# Fitting a Helical Minibinder to a Mixed Greasy and Charged Tektin Surface

The target is tektin from Chromadorea, possibly one domain of the full protein. Tektins are filament-forming proteins best known from cilia and flagella.

Target sequence: MRQNQRGLRPGIELCNDKAQHALQAELNNLKSSMLSLEHQMDKAKESRRKLDGERYRLERKLEICQQNVAVDYEVLRQIRSTYPQEIQLSGFLVGELPKPIMK

The binder is a minibinder of 90 residues, and its helices 1 and 3 face the target.

Starting design: DDDDDDDELRRALKRLARLLRQVFRQIRKIAAKLAKRRAAAREVLEEAREAEEILRELEAADDEDVDDMLDVLEELFRIARAFVRRLMAL

In silico complex, binder last:
């Protein structure tokens, strides 16, 4: 059986024990630092999800606007097919519609 | 707008990569001290060097996709936890 009797000459053994305790303390500090970094990672993932949600909402708004423009053009096309001679004076195409700044 | 917000997130992910690289550097320092007595610590030392290189490349990337960055960081967090557990068991 191994038996250590180091009470009388503890200097070398205490230095080895201190070195081992220092390594354990460094490892425990790393575990704490990793918990803080995991929290920051979770915040980055949340920010990513918020940006995805904002992009999705903007894409839906764009789809609705594009659909509304298509409906407006269909109404104009029906008006022009009803009175084609007076409406087709010259160059009154897409650029002739008033386009207010939406935002 | 979306480009500015992605750039802010990319910068935050680069800061996280730098901090995680510092964690692997500390893991490597501890593994080097243990490698004199424990062959298993040499494996952690060499694997931590590889992880540091991956993070260095991520920090230097200009146009990396933020989803790809998140995937790499999550995996390396898992690996760092495993390395600390392996060293504590020695």
């Amino acid at each position: 059986m191994r038996q250590n009797q180091r009470g009388l000459r503890p200097g070398i053994e205490l230095c080895n024990d201190k070195a081992q305790h220092a390594l354990q303390a460094e490892l425990n500090n790393l575990k704490s630092s990793m918990l803080s970094l995991e929290h920051q990672m979770d915040k980055a993932k949340e920010s990513r999800r918020k940006l995805d949600g904002e992009r999705y909402r903007l894409e839906r708004k764009l789809e609705i606007c594009q659909q509304n423009v298509a409906v407006d053009y269909e109404v104009l096309r029906q008006i022009r097919s009803t009175y084609p001679q007076e409406i087709q004076l010259s160059g009154f195409l897409v650029g002739e519609l008033p386009k207010p700044i939406m935002k | 707008d979306d480009d500015d917000d992605d750039d802010e997130l990319r910068r935050a992910l680069k800061r996280l990569a730098r901090l995680l690289r510092q964690v692997f550097r500390q893991i490597r320092k501890i593994a080097a001290k243990l490698a004199k007595r424990r062959a298993a610590a040499r494996e952690v030392l060499e694997e931590a060097r590889e992880a540091e290189e991956i993070l260095r490349e991520l920090e230097a990337a200009d146009d990396e996709d933020v989803d790809d960055m998140l995937d790499v960081l999550e995996e390396l967090f898992r690996i760092a936890r495993a390395f600390v557990r392996r060293l504590m068991a020695l």

The site poses a chemical problem. It is helical, and leucines and methionines such as L27, L30, L37 and M41 run along it. Charged residues sit close by: K31, K45 and R48 are positive, while E26, E38 and E54 are negative. A binder must therefore cover greasy side chains without stranding a charge or setting like charges against each other. In the starting model, the binder's L16 packed on the target's Q40 and M41, its F77 lay against L37, E38 and M41, and its D67 formed a salt bridge with R48. One flaw was visible at the edge, where the binder's D5 sat near the target's E54, negative beside negative.

Every structure and every effect on binding described here was computed, and none was measured in the laboratory. Each variant below is compared with the reference, meaning the best-ranked design up to that point.

## L34->V/V84->A

This variant paired L34->V in helix 1 with V84->A in helix 3. It ranked level with the reference, which stayed as it was. L34 had packed on the target's L23, and V34 kept no steady contact. V84 had rested on K31, whereas A84 touched L30. Both replacements were smaller but still nonpolar, which may be why little changed.

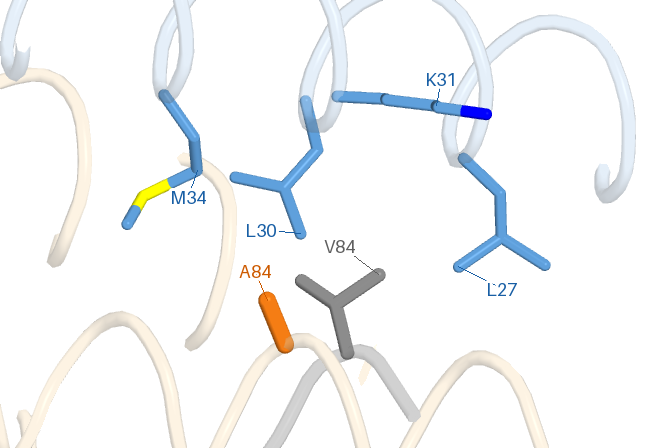
V84->A near target residues L27, L30, K31 and M34, with the old side chain in gray, the new one in orange and the target in blue. These views use one predicted model apiece and draw its polar contacts as dashes; the text counts only contacts that most of the models share.

## R25->G/M88->S

Here R25->G in helix 1 was combined with M88->S near the end of helix 3. No change in binding was predicted, and the reference was kept. Position 25 had no steady target contact before or after. M88 had packed on the target's L27, while S88 only grazed L27 and K31. A new salt bridge between the binder's D2 and the target's R55 may have offset that loss.

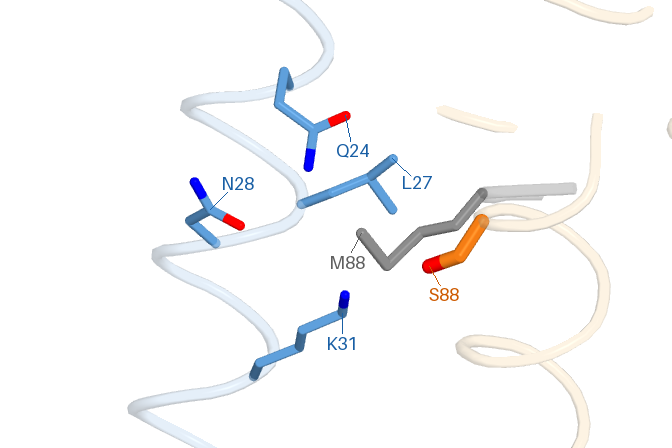
M88->S near target residues Q24, L27, N28 and K31.

## D67->E/F77->L

Both replacements, D67->E and F77->L, lay in helix 3. The variant was expected to bind about as well as the reference, so neither was carried forward. E67 kept the salt bridge with the target's R48 and also packed on it. L77 still covered L37, E38 and M41, and reached M34 as well. Each replacement preserved the character of the original, negative for negative and greasy for greasy, which probably explains the tie.

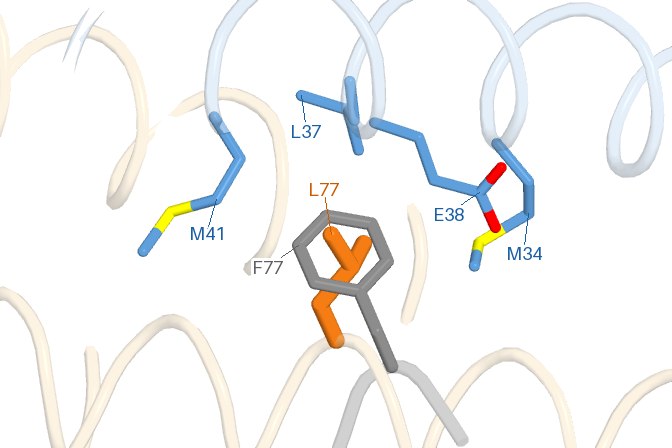
F77->L near target residues M34, L37, E38 and M41.

## D6->E/L9->F/M88->Y

Two replacements near the start of helix 1, D6->E and L9->F, joined M88->Y in helix 3. Together they were predicted to improve binding, and all three entered the reference. L9 had packed on the target's A44 and R48; F9 also covered S47 and L51. Y88 kept the packing on L27, and its side chain added hydrogen bonds to the backbone of L27 and to N28. E6 made no steady contact. The larger aromatic surface at position 9 plausibly helped, but the three effects were not separated.

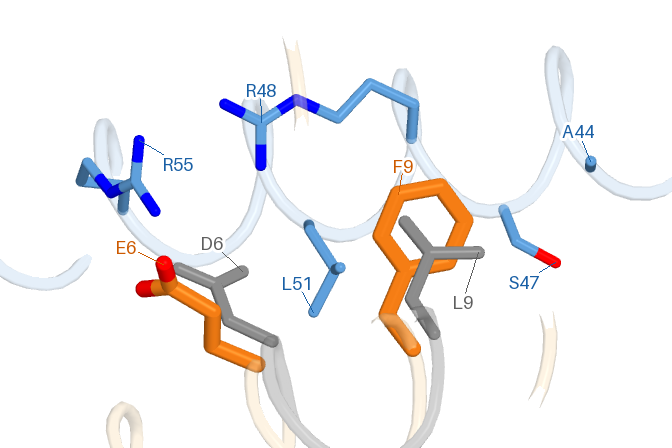
L9->F and D6->E near target residues A44, S47, R48, L51 and R55.

## E6->Q/I27->L/L87->Q

This variant carried E6->Q and I27->L in helix 1 and L87->Q in helix 3. It ranked lower than the reference, and none of the three was kept. Q6, like E6, had no steady contact. I27 had packed on the target's L30, which L27 only brushed. Q87 actually lay more firmly against L27 than L87 had. The contacts therefore give no clear reason for the decline.

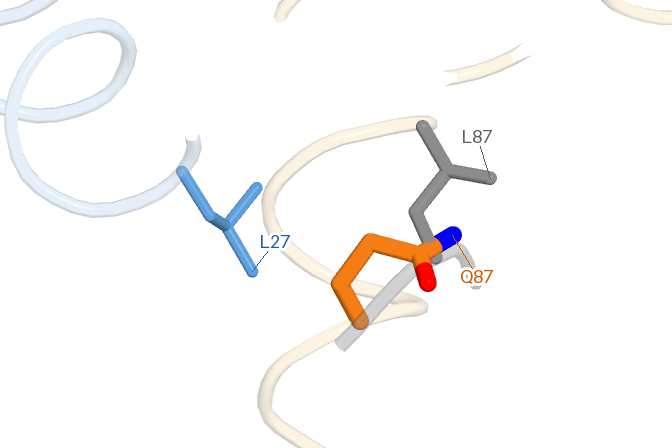
L87->Q near target residue L27.

## L16->Q/E74->Y

L16->Q, midway along helix 1, was tested with E74->Y in helix 3. Binding was predicted to be greatly diminished, and the reference stood. L16 had packed on the target's L37, Q40 and M41, while E74 had packed on M41 and K45 and formed a salt bridge with K45. The model did not settle on a reliable placement for the variant, so its new contacts cannot be read. Polar glutamine was probably a poor match for L37 and M41, though losing the charge of E74 may have contributed.

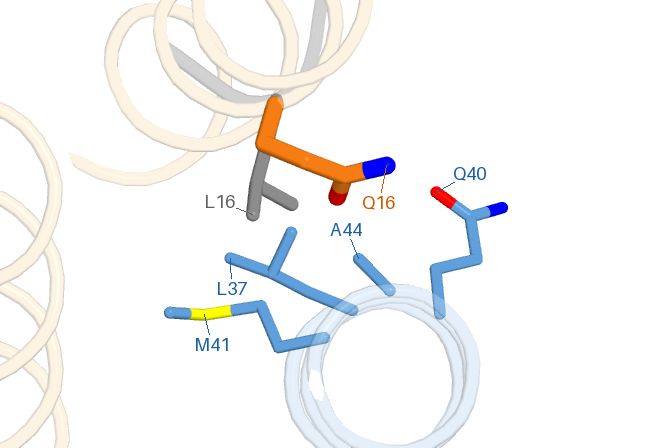
L16->Q near target residues L37, Q40, M41 and A44.

## A12->E/L16->I

Two helix 1 positions changed here, A12->E and L16->I. The pair was predicted to boost binding, and both became part of the reference. A12 had made no steady contact; E12 packed on the target's A44 and formed a hydrogen bond with S47. I16 kept its packing on Q40 but gave up L37 and M41, while the binder's L19 picked up L37. The new contacts at position 12 may account for the gain, although the pair was not split.

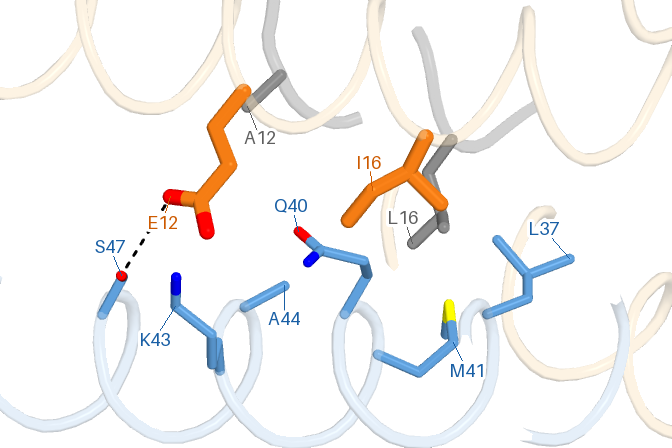
L16->I and A12->E near target residues L37, Q40, M41, K43, A44 and S47.

## D5->R/F9->N/Y88->S

This variant joined D5->R and F9->N in helix 1 to Y88->S in helix 3. Affinity was expected to fall sharply, and the reference was unchanged. R5 packed on the target's L51 and removed the like-charge clash with E54. N9, however, only skimmed S47, R48 and L51, and S88 lost the hydrogen bonds to L27 and N28. Replacing a broad aromatic ring with small, polar asparagine likely hurt, but the share of each replacement is unknown.

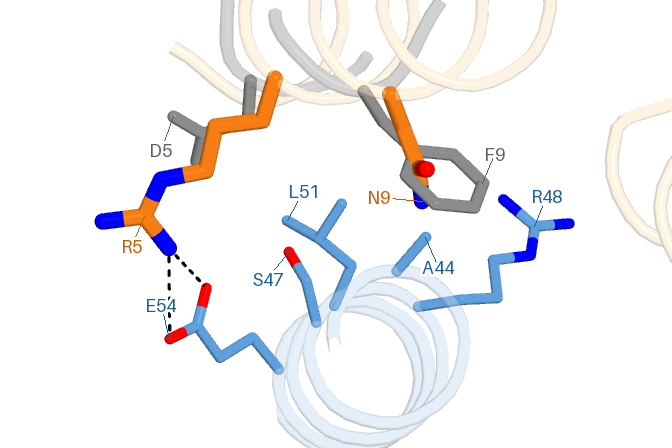
F9->N and D5->R near target residues A44, S47, R48, L51 and E54.

## L20->K/F77->M/L87->F

L20->K in helix 1 was combined with F77->M and L87->F in helix 3. The variant ranked far worse, and nothing was carried forward. In the reference, L20 packed on the target's L37, F77 on M34, L37, E38 and M41, and L87 on L27. No dependable arrangement emerged for the variant, so the new contacts are unknown. A charged lysine facing L37 is one plausible culprit, though this test could not single it out.

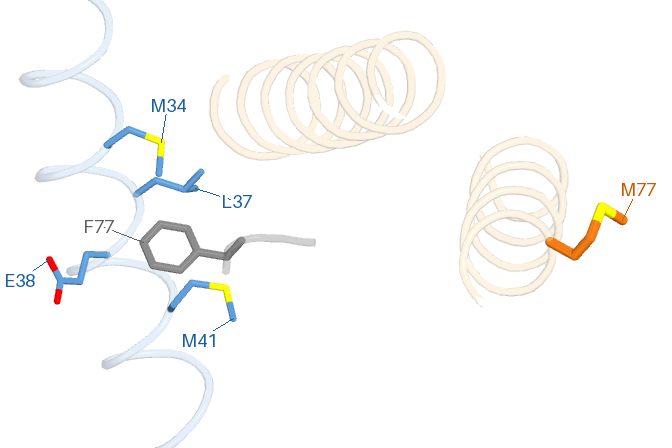
F77->M, laid onto the earlier design's pose, near target residues M34, L37, E38 and M41.

## Y88->I

This was a single replacement, Y88->I, near the end of helix 3. It left predicted binding essentially unchanged, so Y88 remained. The tyrosine's packing on the target's L27 and its hydrogen bonds to L27 and N28 disappeared, and I88 packed on K31 instead. Elsewhere, the salt bridge to R48 passed from the binder's D67 to its D71. The new nonpolar contact may have compensated for the lost hydrogen bonds.

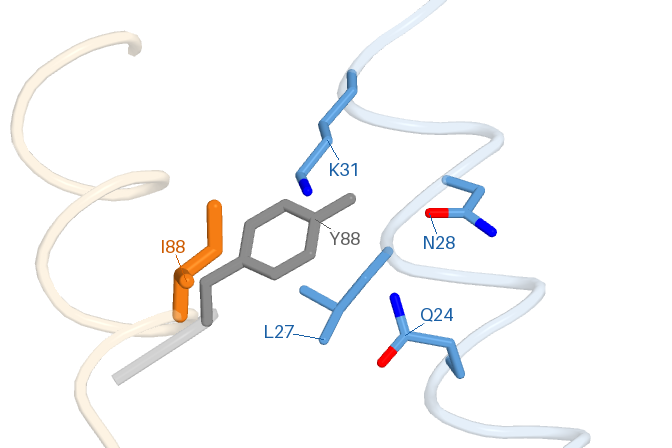
Y88->I near target residues Q24, L27, N28 and K31.

## I16->S/I27->Y/K33->Y

Three helix 1 positions changed together: I16->S, I27->Y and K33->Y. Binding was predicted to be severely impaired, and the reference held. I16 had packed on the target's Q40, I27 on L30, and K33 had formed a salt bridge with E26. Again the model gave no trustworthy placement from which to read new contacts. Serine offers little greasy surface at position 16, and tyrosine cannot replace lysine's positive charge at 33; either could have mattered.

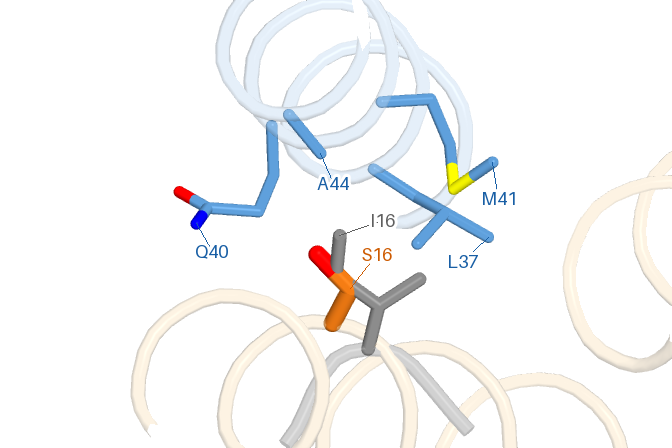
I16->S near target residues L37, Q40, M41 and A44.

## F9->Q/R81->Q/L87->V

F9->Q in helix 1 was tested with R81->Q and L87->V in helix 3. The variant ranked worse than the reference and was set aside. Q9 formed a hydrogen bond with the target's R48 and still packed on L51, but lost A44 and S47. Q81 gave up the salt bridge with E38 and packed on M34, while V87 kept L27. The loss of aromatic surface at 9 and of charge at 81 are both reasonable suspects.

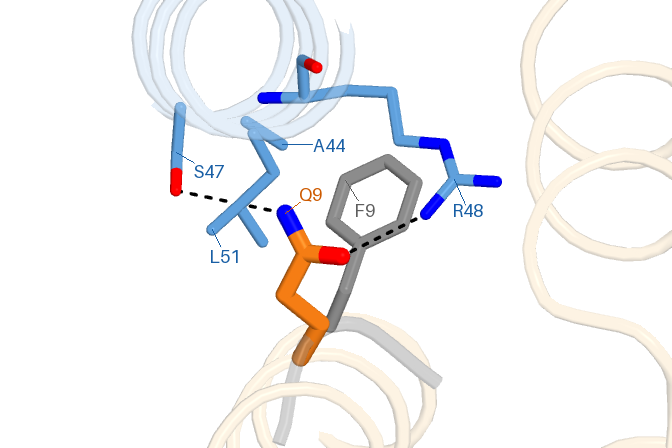
F9->Q near target residues A44, S47, R48 and L51.

## E12->I

A single replacement in helix 1, E12->I, made up this variant. It ranked higher than the reference and replaced it. E12 had packed on the target's A44 and hydrogen-bonded to S47; I12 gave up that bond and packed on K43 and A44. Because nothing else changed in the sequence, the predicted gain belongs to this replacement. Nonpolar isoleucine probably suited A44 better than a charged side chain did.

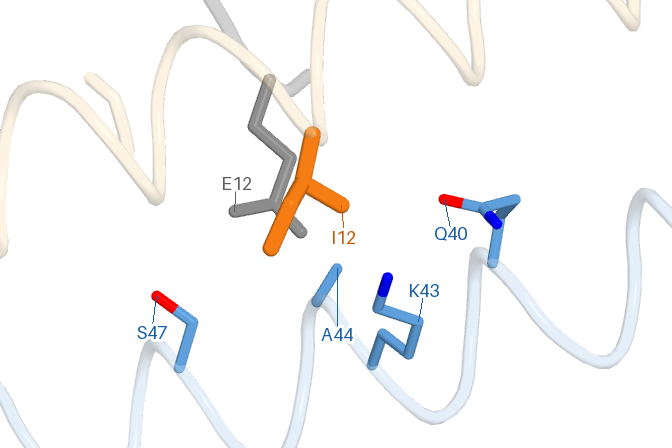
E12->I near target residues Q40, K43, A44 and S47.

## D2->L/L70->F

D2->L, at the start of helix 1, accompanied L70->F in helix 3. The pair was expected to enhance affinity, and both replacements joined the reference. D2 had sat against the target's E54, like charge against like; L2 packed on L51, E54 and L58. L70 had touched only R48, whereas F70 spread over M41, A44, K45 and R48. Salt bridges from the binder's D71 to R48 and from its E74 to K45 were lost. Added nonpolar surface may have outweighed them, but the two replacements were not tested apart.

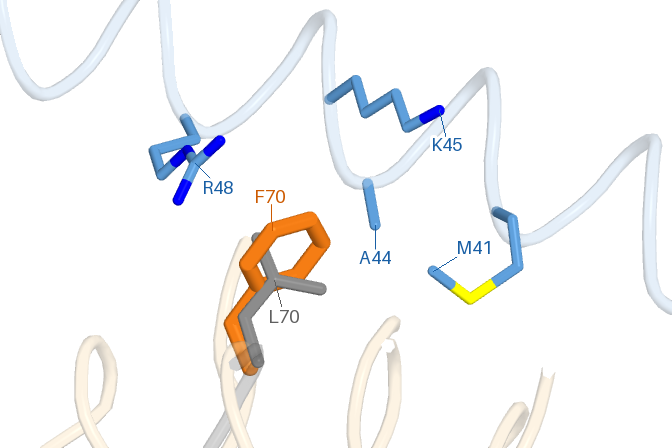
L70->F near target residues M41, A44, K45 and R48.

## Q22->H/V84->T

Q22->H in helix 1 was paired with V84->T in helix 3. The variant ranked on a par with the reference, which was retained. Q22 had formed a hydrogen bond with the target's S33, which H22 barely met. T84 kept the packing on L30 and M34, and Y88 gained contact with K31. Threonine is close to valine in size, which may be why position 84 tolerated it.

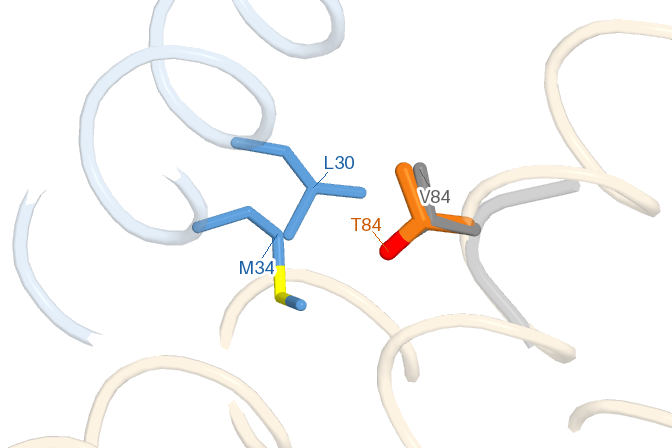
V84->T, from the variant with Q22->H, near target residues L30 and M34.

## V72->M/V84->T

V84->T appeared again, this time with V72->M, also in helix 3. No meaningful shift in binding was predicted, and the reference stayed in place. Position 72 had no steady target contact with either side chain, and T84 again packed on L30 and M34. With the direct contacts so well preserved, a tie is unsurprising.

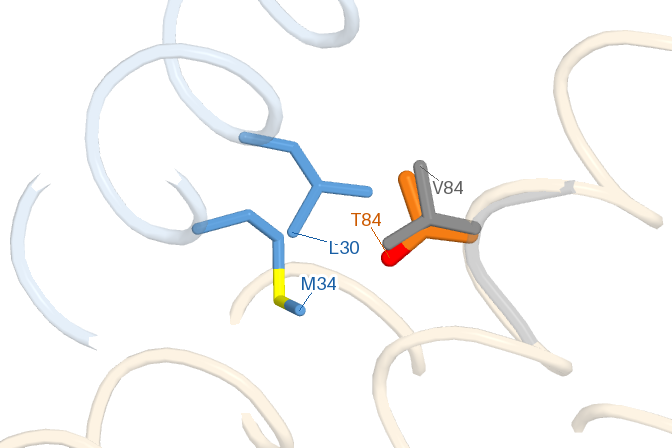
V84->T, from the variant with V72->M, near target residues L30 and M34.

## R15->I/F77->Y

This variant combined R15->I in helix 1 with F77->Y in helix 3. It was predicted to bind about as well as the reference, so neither replacement was adopted. I15 kept the packing on the target's Q40, losing a hydrogen bond there but also removing a positive charge from beside K43. Y77 stayed on L37, E38 and M41 but left M34. Tyrosine kept the aromatic ring, which probably preserved most of that contact.

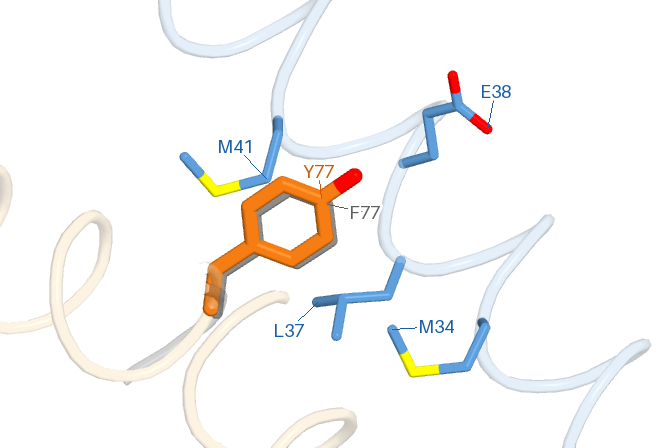
F77->Y near target residues M34, L37, E38 and M41.

## The final design

The best-ranked design carried D2->L, D6->E, L9->F, A12->I, L16->I, L70->F and M88->Y relative to the start. It ranked far better than the starting design, and its interface was modelled with confidence.

Final design: DLDDDEDEFRRILKRIARLLRQVFRQIRKIAAKLAKRRAAAREVLEEAREAEEILRELEAADDEDVDDMFDVLEELFRIARAFVRRLYAL

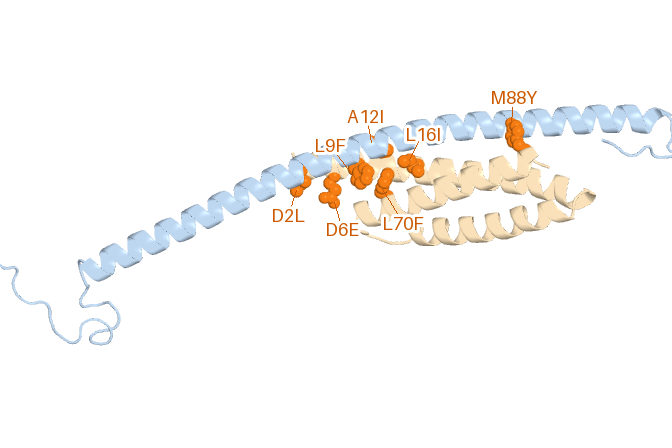
The whole final complex, with the target in pale blue, the binder in pale orange and the side chains that differ from the start as orange spheres.

## What this target wants from a binder

The predictions favored a greasy, well-filled seam between binder helices 1 and 3 and the target's leucines and methionines. In helix 1, position 9 appeared to want a broad aromatic side chain over A44, S47 and R48, since both variants with a polar residue there ranked lower. Position 12 gave the clearest lesson: isoleucine over K43 and A44 was favored over glutamate in a test of that change alone. Position 16 accepted leucine or isoleucine, while glutamine and serine appeared only in variants that fared very badly.

In helix 3, phenylalanine at 70 was favored alongside leucine at 2, though their shares are unknown. Position 77 tolerated phenylalanine, leucine or tyrosine, and position 84 tolerated small side chains. Position 88 was flexible: tyrosine arrived in a favorable group, yet isoleucine alone did equally well.

Charges seemed most useful at the rim, where opposites could meet. In the final model, the binder's K29 and K33 paired with the target's E26, its D5 with K50 and its D67 with R55. The predictions advise against polar side chains at 9 and 16, and urge caution with lysine at 20 and with changes at 87, which appeared only in lower-ranked groups. Negative charge beside E54 also looks worth avoiding, although removing it was never tested alone.